Biochemist: The target is a B30.2/SPRY domain-containing protein from Otomorpha: MQHRTYWSFRGTSLYWHRYEAVHRLSSIPPNSSLRLNLCVSLWSDFCSFTLDPNTVEKYILLSEEGRVATYKRRSQKYPEHPERFEGHPQVLCRERVSGFCYWEVKWSGRIVNVAISYKEVPRKGRTDECGFGRNQQSWKLCCSQQGFSFWHDNSRTDIPIPPGSSSIVGVFVNHRAGRLAFYSVSGDTVTLLHRVKTTFSQPLYPGFWVGDRSSVKICVE

The starting binder is a nanobody: QVQLQESGGGLVQPGGSLRLSCAASGSLSSLNIVGWYRQDPGKGRELVALIFIDGYTEYAGSVKGRFTISRDNAKNTVYLEMSSLKPEDTAVYYCNALKFRSSRSVYEFWGQGTQVTVSS

Predicted starting complex, target first:
Amino acid sequence: MQHRTYWSFRGTSLYWHRYEAVHRLSSIPPNSSLRLNLCVSLWSDFCSFTLDPNTVEKYILLSEEGRVATYKRRSQKYPEHPERFEGHPQVLCRERVSGFCYWEVKWSGRIVNVAISYKEVPRKGRTDECGFGRNQQSWKLCCSQQGFSFWHDNSRTDIPIPPGSSSIVGVFVNHRAGRLAFYSVSGDTVTLLHRVKTTFSQPLYPGFWVGDRSSVKICVE
Amino acid sequence: QVQLQESGGGLVQPGGSLRLSCAASGSLSSLNIVGWYRQDPGKGRELVALIFIDGYTEYAGSVKGRFTISRDNAKNTVYLEMSSLKPEDTAVYYCNALKFRSSRSVYEFWGQGTQVTVSS
């Protein structure tokens, strides 16, 4: 059980840099305009995610500068790529989770999965090894109009729909502490759906599975 | 806009206990990281304890085992239970919160501070 410690700016690890940023903000006077600008700049650099067009499966259309993934019944024309998913309608983000991050996604339609995954998840095939939440390499929240479920290593946990549920899901990851949590977001109310304590042994990337007639958007404001 | 208001500071003898409260004017459930910091005159604020949106906590080494941070979303309040207080714990204690609206929006809020004095 390792707790995190503040560490100096001389550290170059992206994980420690984000922790350092939070601590450094606390040492600047609270009403300084420099503090506000520094806070916004550092956070947007480290918890900003875009969908990676090299990984996107052929039935998923990426739009809005890599922030929206929409399932289309017509195959999109993507070049062949070793990292492209083939079989599951999935996509990974380009950026990894650094330290701890919280982000929100808005989903619509019949069904989407909101996931985090190790980069080495296999890309080619319809097997469980390639599907988010169906293997030891990935975790997901399955979101549908009928409710939510959490999946890891092909094990499913059904989650009751919270009162006032919306189509916005929050995701929190603390990589070093081995913590992952999913939330339902409605206005100013953030309601825990599921939380996990584990050990993350590799860098984590946000990812999505997008079902027929469905879409997902990484919220940026 | 989130406003934070601390209470519960005061004078206490060494070995005593205090409970600090930080009341939030908005929904506490949307605050991703809430923490307590403390400050000696002429120095920067130092981290005392953090509580994350998922309930994970971190403590400065000097207070670990003596202080406990907790949150009650129903009351929109974060607490710092301080026990086995030492003269070195004398400081102004500040509540701090970070709210992450999205990958591009981070907001920081501070309270006004509450004085804790540990003295015979």

Structural biologist: All structures and binding outcomes here are predictions, with no measurements behind them.

Biochemist: What does L50→F + E58→V do to the nanobody?

Structural biologist: It is expected to reduce affinity sharply. Neither CDR2 residue has a steady contact beforehand, and the variant cannot be placed reliably on the target, so contacts don't explain the loss. The starting design remains the parent sequence.

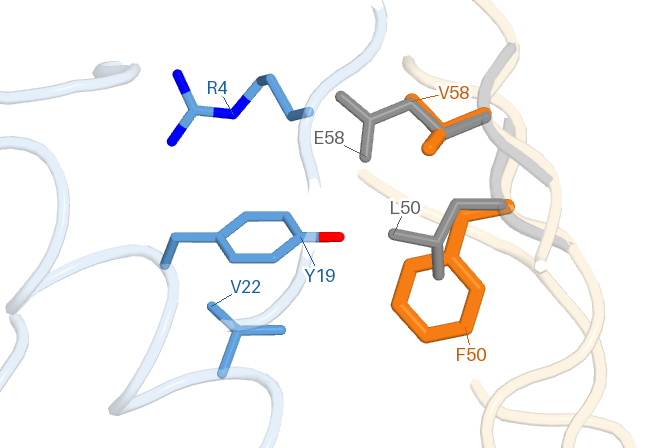
L50→F + E58→V overlaid on the parent pose near target R4, Y19 and V22, with old side chains gray, new ones orange and target residues blue. Here and below, any dashes link polar atoms that lie close in one sampled model; the description keeps to bonds found in a majority of the models.

Biochemist: And K99→M + F100→L, in CDR3?

Structural biologist: That falls far behind in the prediction. Binder K99 forms a salt bridge with target D188, and binder F100 rests against target W43 and Y102. No trustworthy pose remains, perhaps because methionine lacks the charge and leucine the aromatic ring.

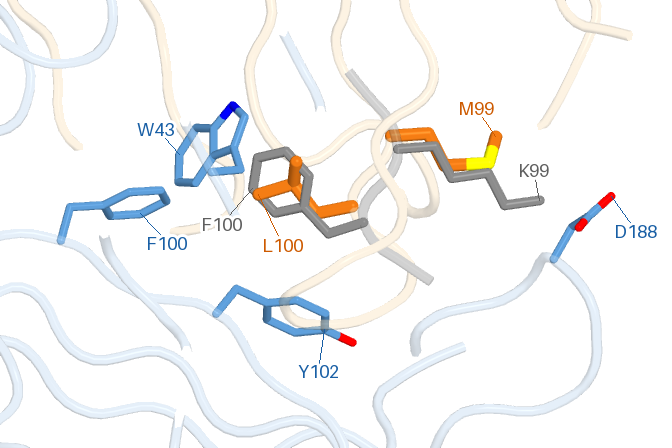
K99→M + F100→L with target W43, F100, Y102 and D188.

Biochemist: What about K99→Y + S103→H?

Structural biologist: Binding is much less likely, by the model, and the pose is uncertain. Tyrosine cannot keep the salt bridge to target D188, and histidine may be too bulky where serine meets target S48.

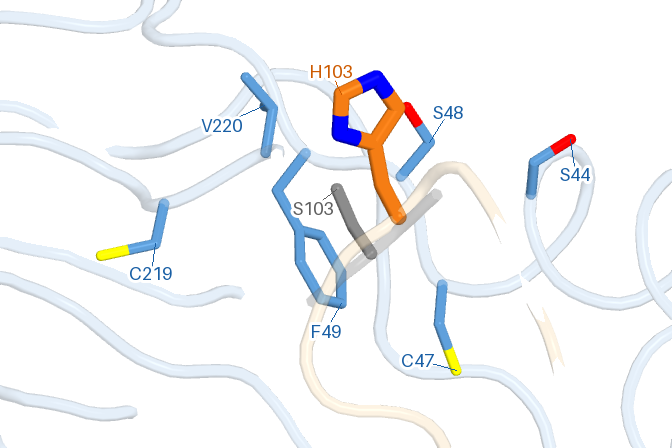
S103→H overlaid on the parent pose near target S44, S48 and V220.

Biochemist: How does S30→D + I53→L fare?

Structural biologist: It is expected to hurt badly, with no dependable pose. Binder S30 lies against target D188, which could repel an aspartate. Binder I53 fits against target F172 and Y183, where leucine's different branching might sit poorly.

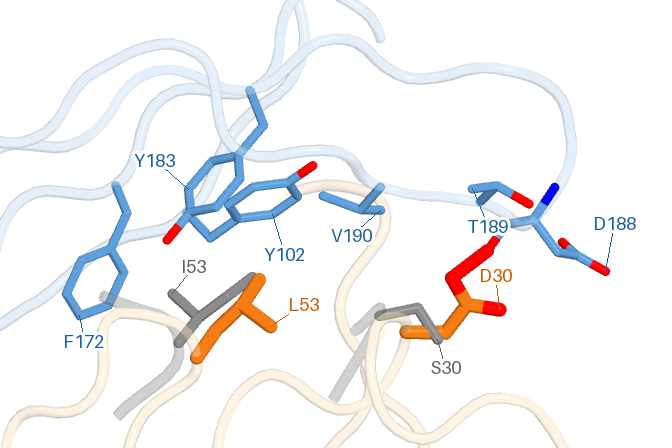
S30→D + I53→L with target F172, Y183 and D188.

Biochemist: What happens with S27→A + F100→Y + S103→F?

Structural biologist: It is predicted to bind far more weakly. In the parent sequence, S27 touches target D188, F100 meets target W43 and Y102, and S103 meets target S48. The larger CDR3 side chains may crowd the interface, but there is no reliable pose to confirm that.

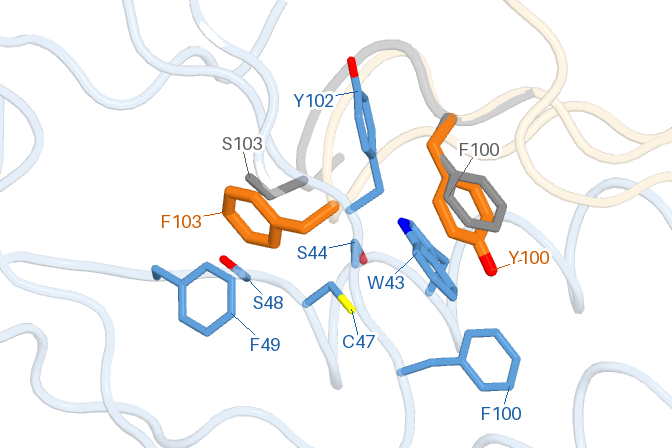
F100→Y + S103→F overlaid on the parent pose near target W43, S48 and Y102.

Biochemist: And I33→S + S102→D?

Structural biologist: This step comes out far behind in the prediction, without a settled pose. Serine would give up I33's hydrophobic contact with the target's F100. Binder S102 touches target V220, and an aspartate there might be repelled by nearby target E221.

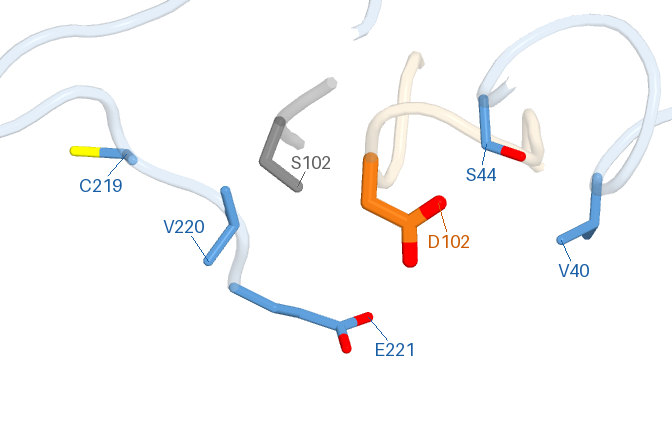
S102→D overlaid on the parent pose near target C219, V220 and E221.

Biochemist: What comes of N32→Q + E58→D + S102→G?

Structural biologist: It is expected to reduce affinity. The pose shifts, with Q32 keeping the contact with target Y102 and D58 still lacking a steady partner. G102 only grazes target V220 and its surroundings, so losing serine's packing may contribute.

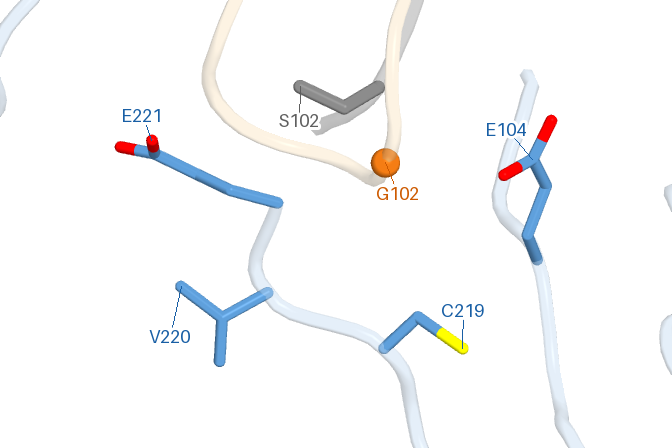
S102→G with target E104, C219, V220 and E221.

Biochemist: How about S29→N + F52→L + S102→T?

Structural biologist: That is less likely to bind, by the model. N29 keeps the hydrogen bond to target V190's backbone, and T102 reaches beyond target V220 to C219 and E221. However, L52 trades target F100 for Y15, and binder S105 loses its hydrogen bond to target E221. Those losses may outweigh the gains.

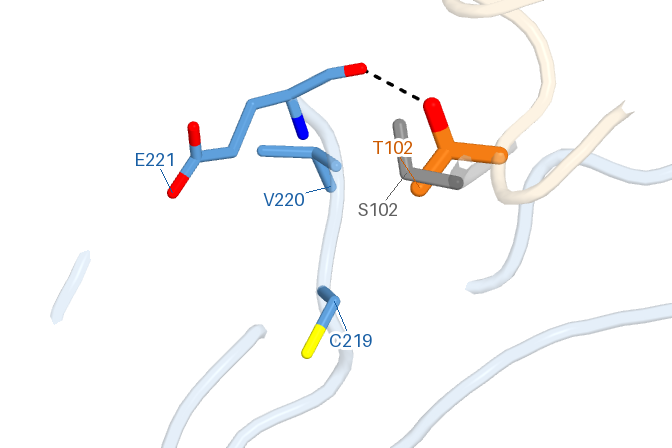
S102→T with target C219, V220 and E221.

Biochemist: What does L28→I + N32→I + E58→V do?

Structural biologist: It is expected to enhance affinity and becomes the parent sequence. In a shifted pose, I32 adds target F172 to its Y102 contact, and V58 finds target Y19, while position 28 stays unengaged. Binder S29 and R101 also gain packing against target V190 and E221, respectively. Nonpolar side chains plausibly suit those aromatic partners, though no substitution can be credited alone.

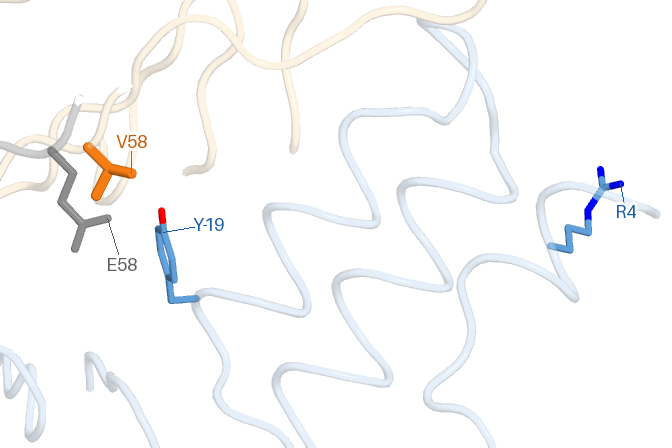
E58→V with target R4 and Y19.

Biochemist: And L50→F + V106→P?

Structural biologist: The pair comes out ahead in the prediction and is carried forward. F50 reaches target L36, and P106 keeps valine's contact with target W43, possibly stiffening CDR3. As the pose shifts, binder S27 and S30 hydrogen-bond to target D188, and binder F100 leaves target W43 for E104. F50 and V58 fare badly together in the starting design, so their effect seems to depend on the surrounding sequence.

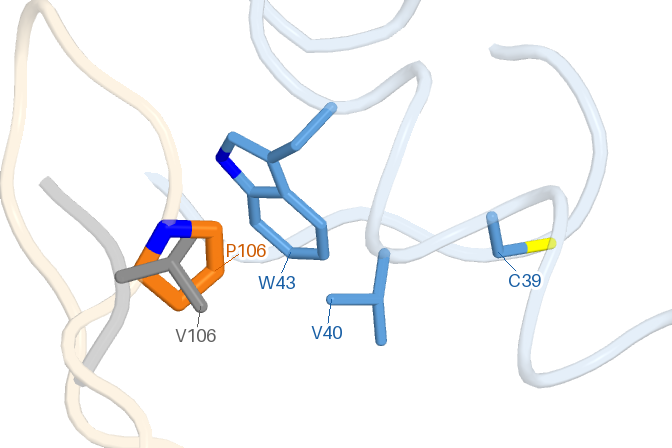
V106→P with target C39, V40 and W43.

Biochemist: What about G26→A + L98→T + S103→F?

Structural biologist: Much weaker binding is predicted, with no convincing placement. Binder G26 only skims target D188, while L98 packs against target V40 and S103 against target V220. Threonine offers less hydrophobic surface, and phenylalanine may again be too large.

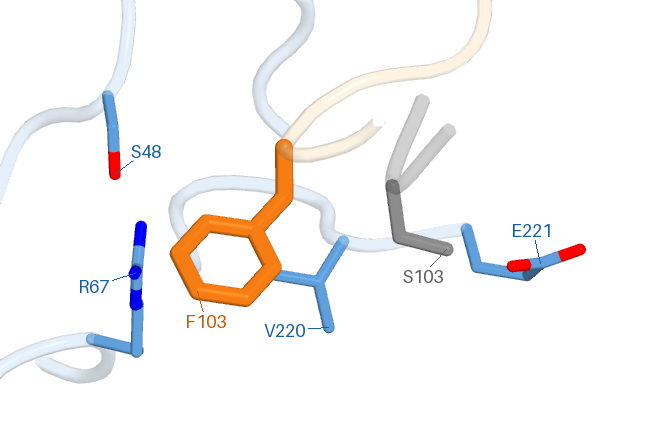
S103→F with target S48, R67, V220 and E221.

Biochemist: How does I53→Y + P106→Y fare?

Structural biologist: It is expected to hurt greatly, and the pose is unresolved. Binder I53 nestles among target Y102, F172 and Y183, while P106 leans on target W43. Either site may lack room for tyrosine.

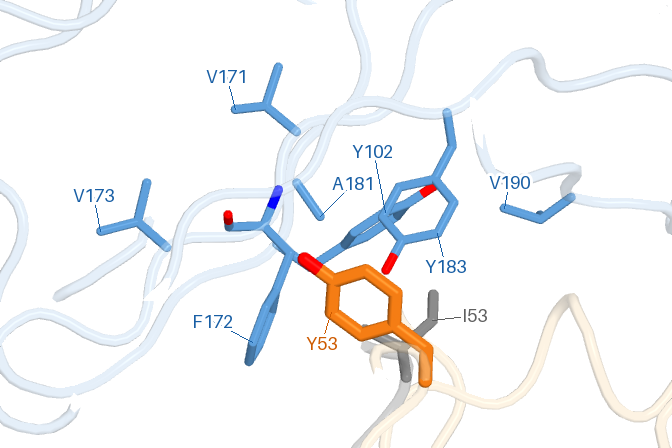
I53→Y overlaid on the parent pose near target Y102, F172 and Y183.

Biochemist: And F50→L + F100→Q + P106→V?

Structural biologist: It comes out behind in the prediction. The pose moves, with L50 still touching target L36 and V106 meeting target S44 instead of W43. Q100 hydrogen-bonds to target Y102's backbone but lacks the ring's contacts with W103 and E104. Binder R101 also loses target E221, and S102 its hydrogen bond to target C219. The missing ring may matter, but the two reversions cloud that inference.

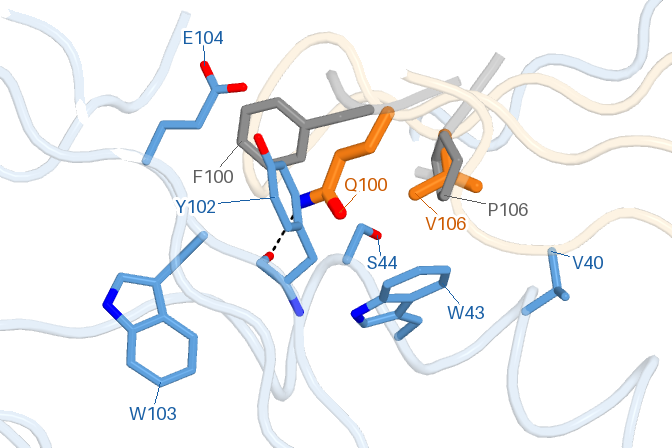
F100→Q + P106→V with target W43, S44, Y102, W103 and E104.

Biochemist: What happens with S103→G + S105→R?

Structural biologist: It is predicted to bind more tightly, making it the parent sequence. G103 gives up packing against target V220 and merely brushes target S44 and S48, while R105, like the serine before it, hardly meets the target. The gain may come through binder S102, which exchanges its hydrogen bond to target C219 for packing and pairs backbone to backbone with target E221. Glycine's flexibility could allow that adjustment.

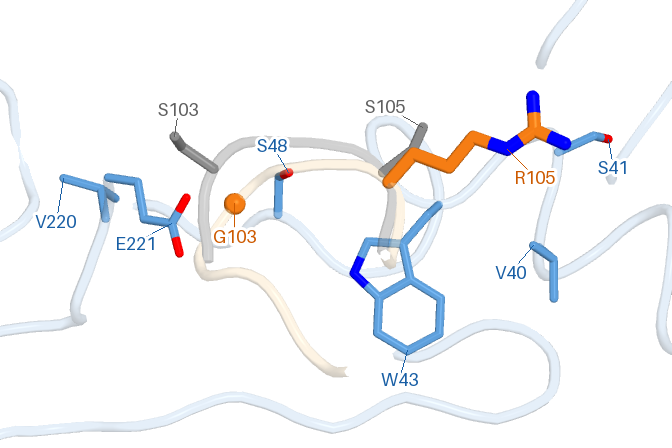
S103→G + S105→R with target V40, W43, S48, V220 and E221.

Biochemist: How about V58→L + G103→S?

Structural biologist: That is expected to reduce affinity. L58 touches target N31, as valine now does. S103 packs against target S48 and other contacts appear, but binder S102 loses its packing against target C219. This fits a preference for glycine at 103, without isolating it.

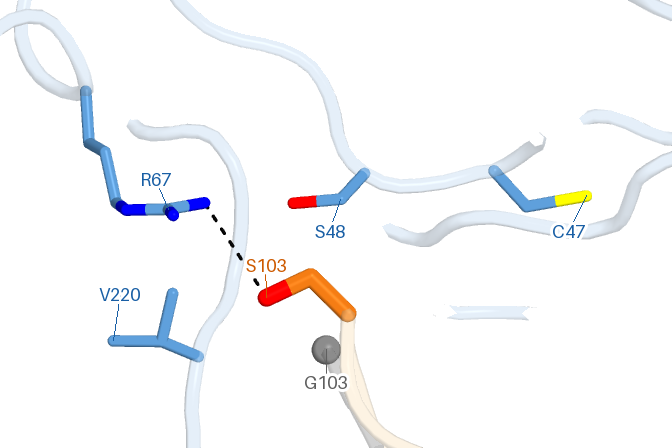
G103→S with target C47, S48, R67 and V220.

Biochemist: What does Y56→F + R101→H + R104→L do?

Structural biologist: It is far less likely to bind, by the model. F56 keeps target A177 and R179 and adds N31. H101 scarcely reaches target E221, where arginine packs, and L104 loses a faint contact with it. Removing two positive charges near that glutamate may be costly, though the contact changes look modest for such a drop.

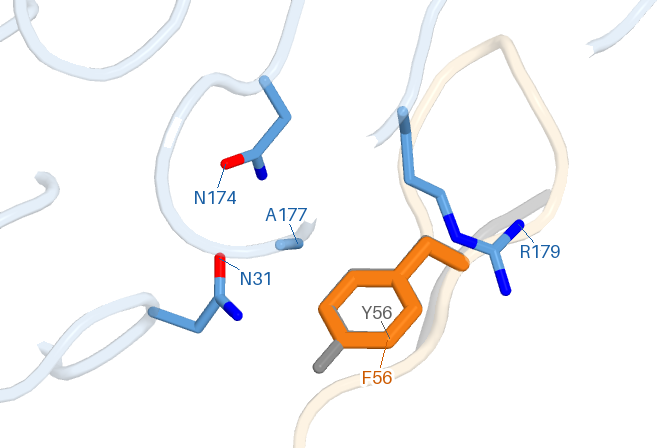
Y56→F with target N31, N174, A177 and R179.

Biochemist: And F52→V + R105→K?

Structural biologist: It lands far behind in the prediction. V52 keeps target F172 but loses target F100, and K105 has no steady contact where arginine has faint ones. Binder D54 loses its salt bridge to target R179, and I53 its contact with target Y102, despite new hydrogen bonds elsewhere. The ring at 52 may brace CDR2.

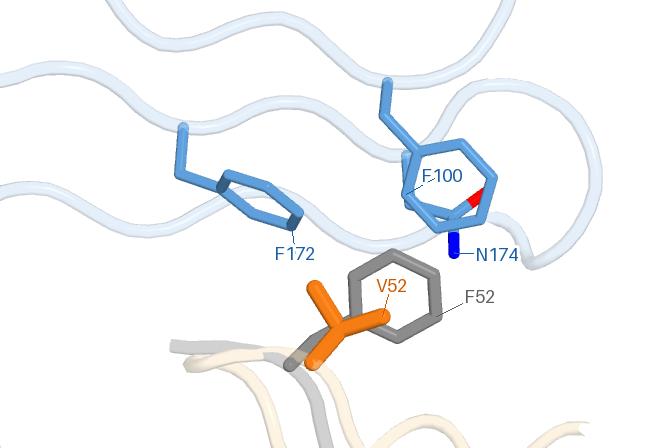
F52→V with target F100, F172 and N174.

Biochemist: Which design is best overall?

Structural biologist: The one carrying L28→I + N32→I + L50→F + E58→V + S103→G + S105→R + V106→P. It has a confidently modelled interface and is predicted to bind far more tightly than the start: QVQLQESGGGLVQPGGSLRLSCAASGSISSLIIVGWYRQDPGKGRELVAFIFIDGYTVYAGSVKGRFTISRDNAKNTVYLEMSSLKPEDTAVYYCNALKFRSGRRPYEFWGQGTQVTVSS

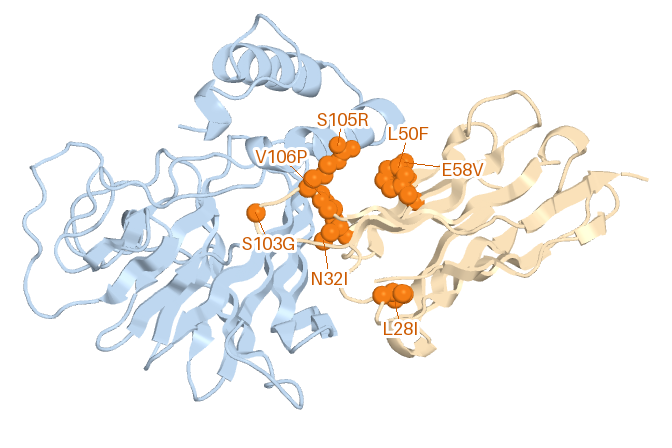
The final complex, with the target pale blue, the binder pale orange and side chains that differ from the start as orange spheres.

Biochemist: So what does this target want from a binder?

Structural biologist: The predictions favor a hydrophobic core, with binder I32, I33, F52, I53 and F100 covering an aromatic target surface around W43, F100, Y102, F172 and Y183. Binder F50, L98 and P106 extend the nonpolar packing to target L36, V40 and W43, respectively.

Around that core they favor an acid at binder 54 for target R179 and a positive charge at 99 for target D188, with R101 against target E221. Serines at binder 27, 29 and 102 make hydrogen bonds to the target's backbone, and position 103 seems best kept tiny.

They disfavor smaller side chains at binder 52, replacing I53 or F100, neutralizing K99, bulky rings at 103, and acids beside target D188 or E221. Since the substitutions always come in groups, each of these preferences remains an inference.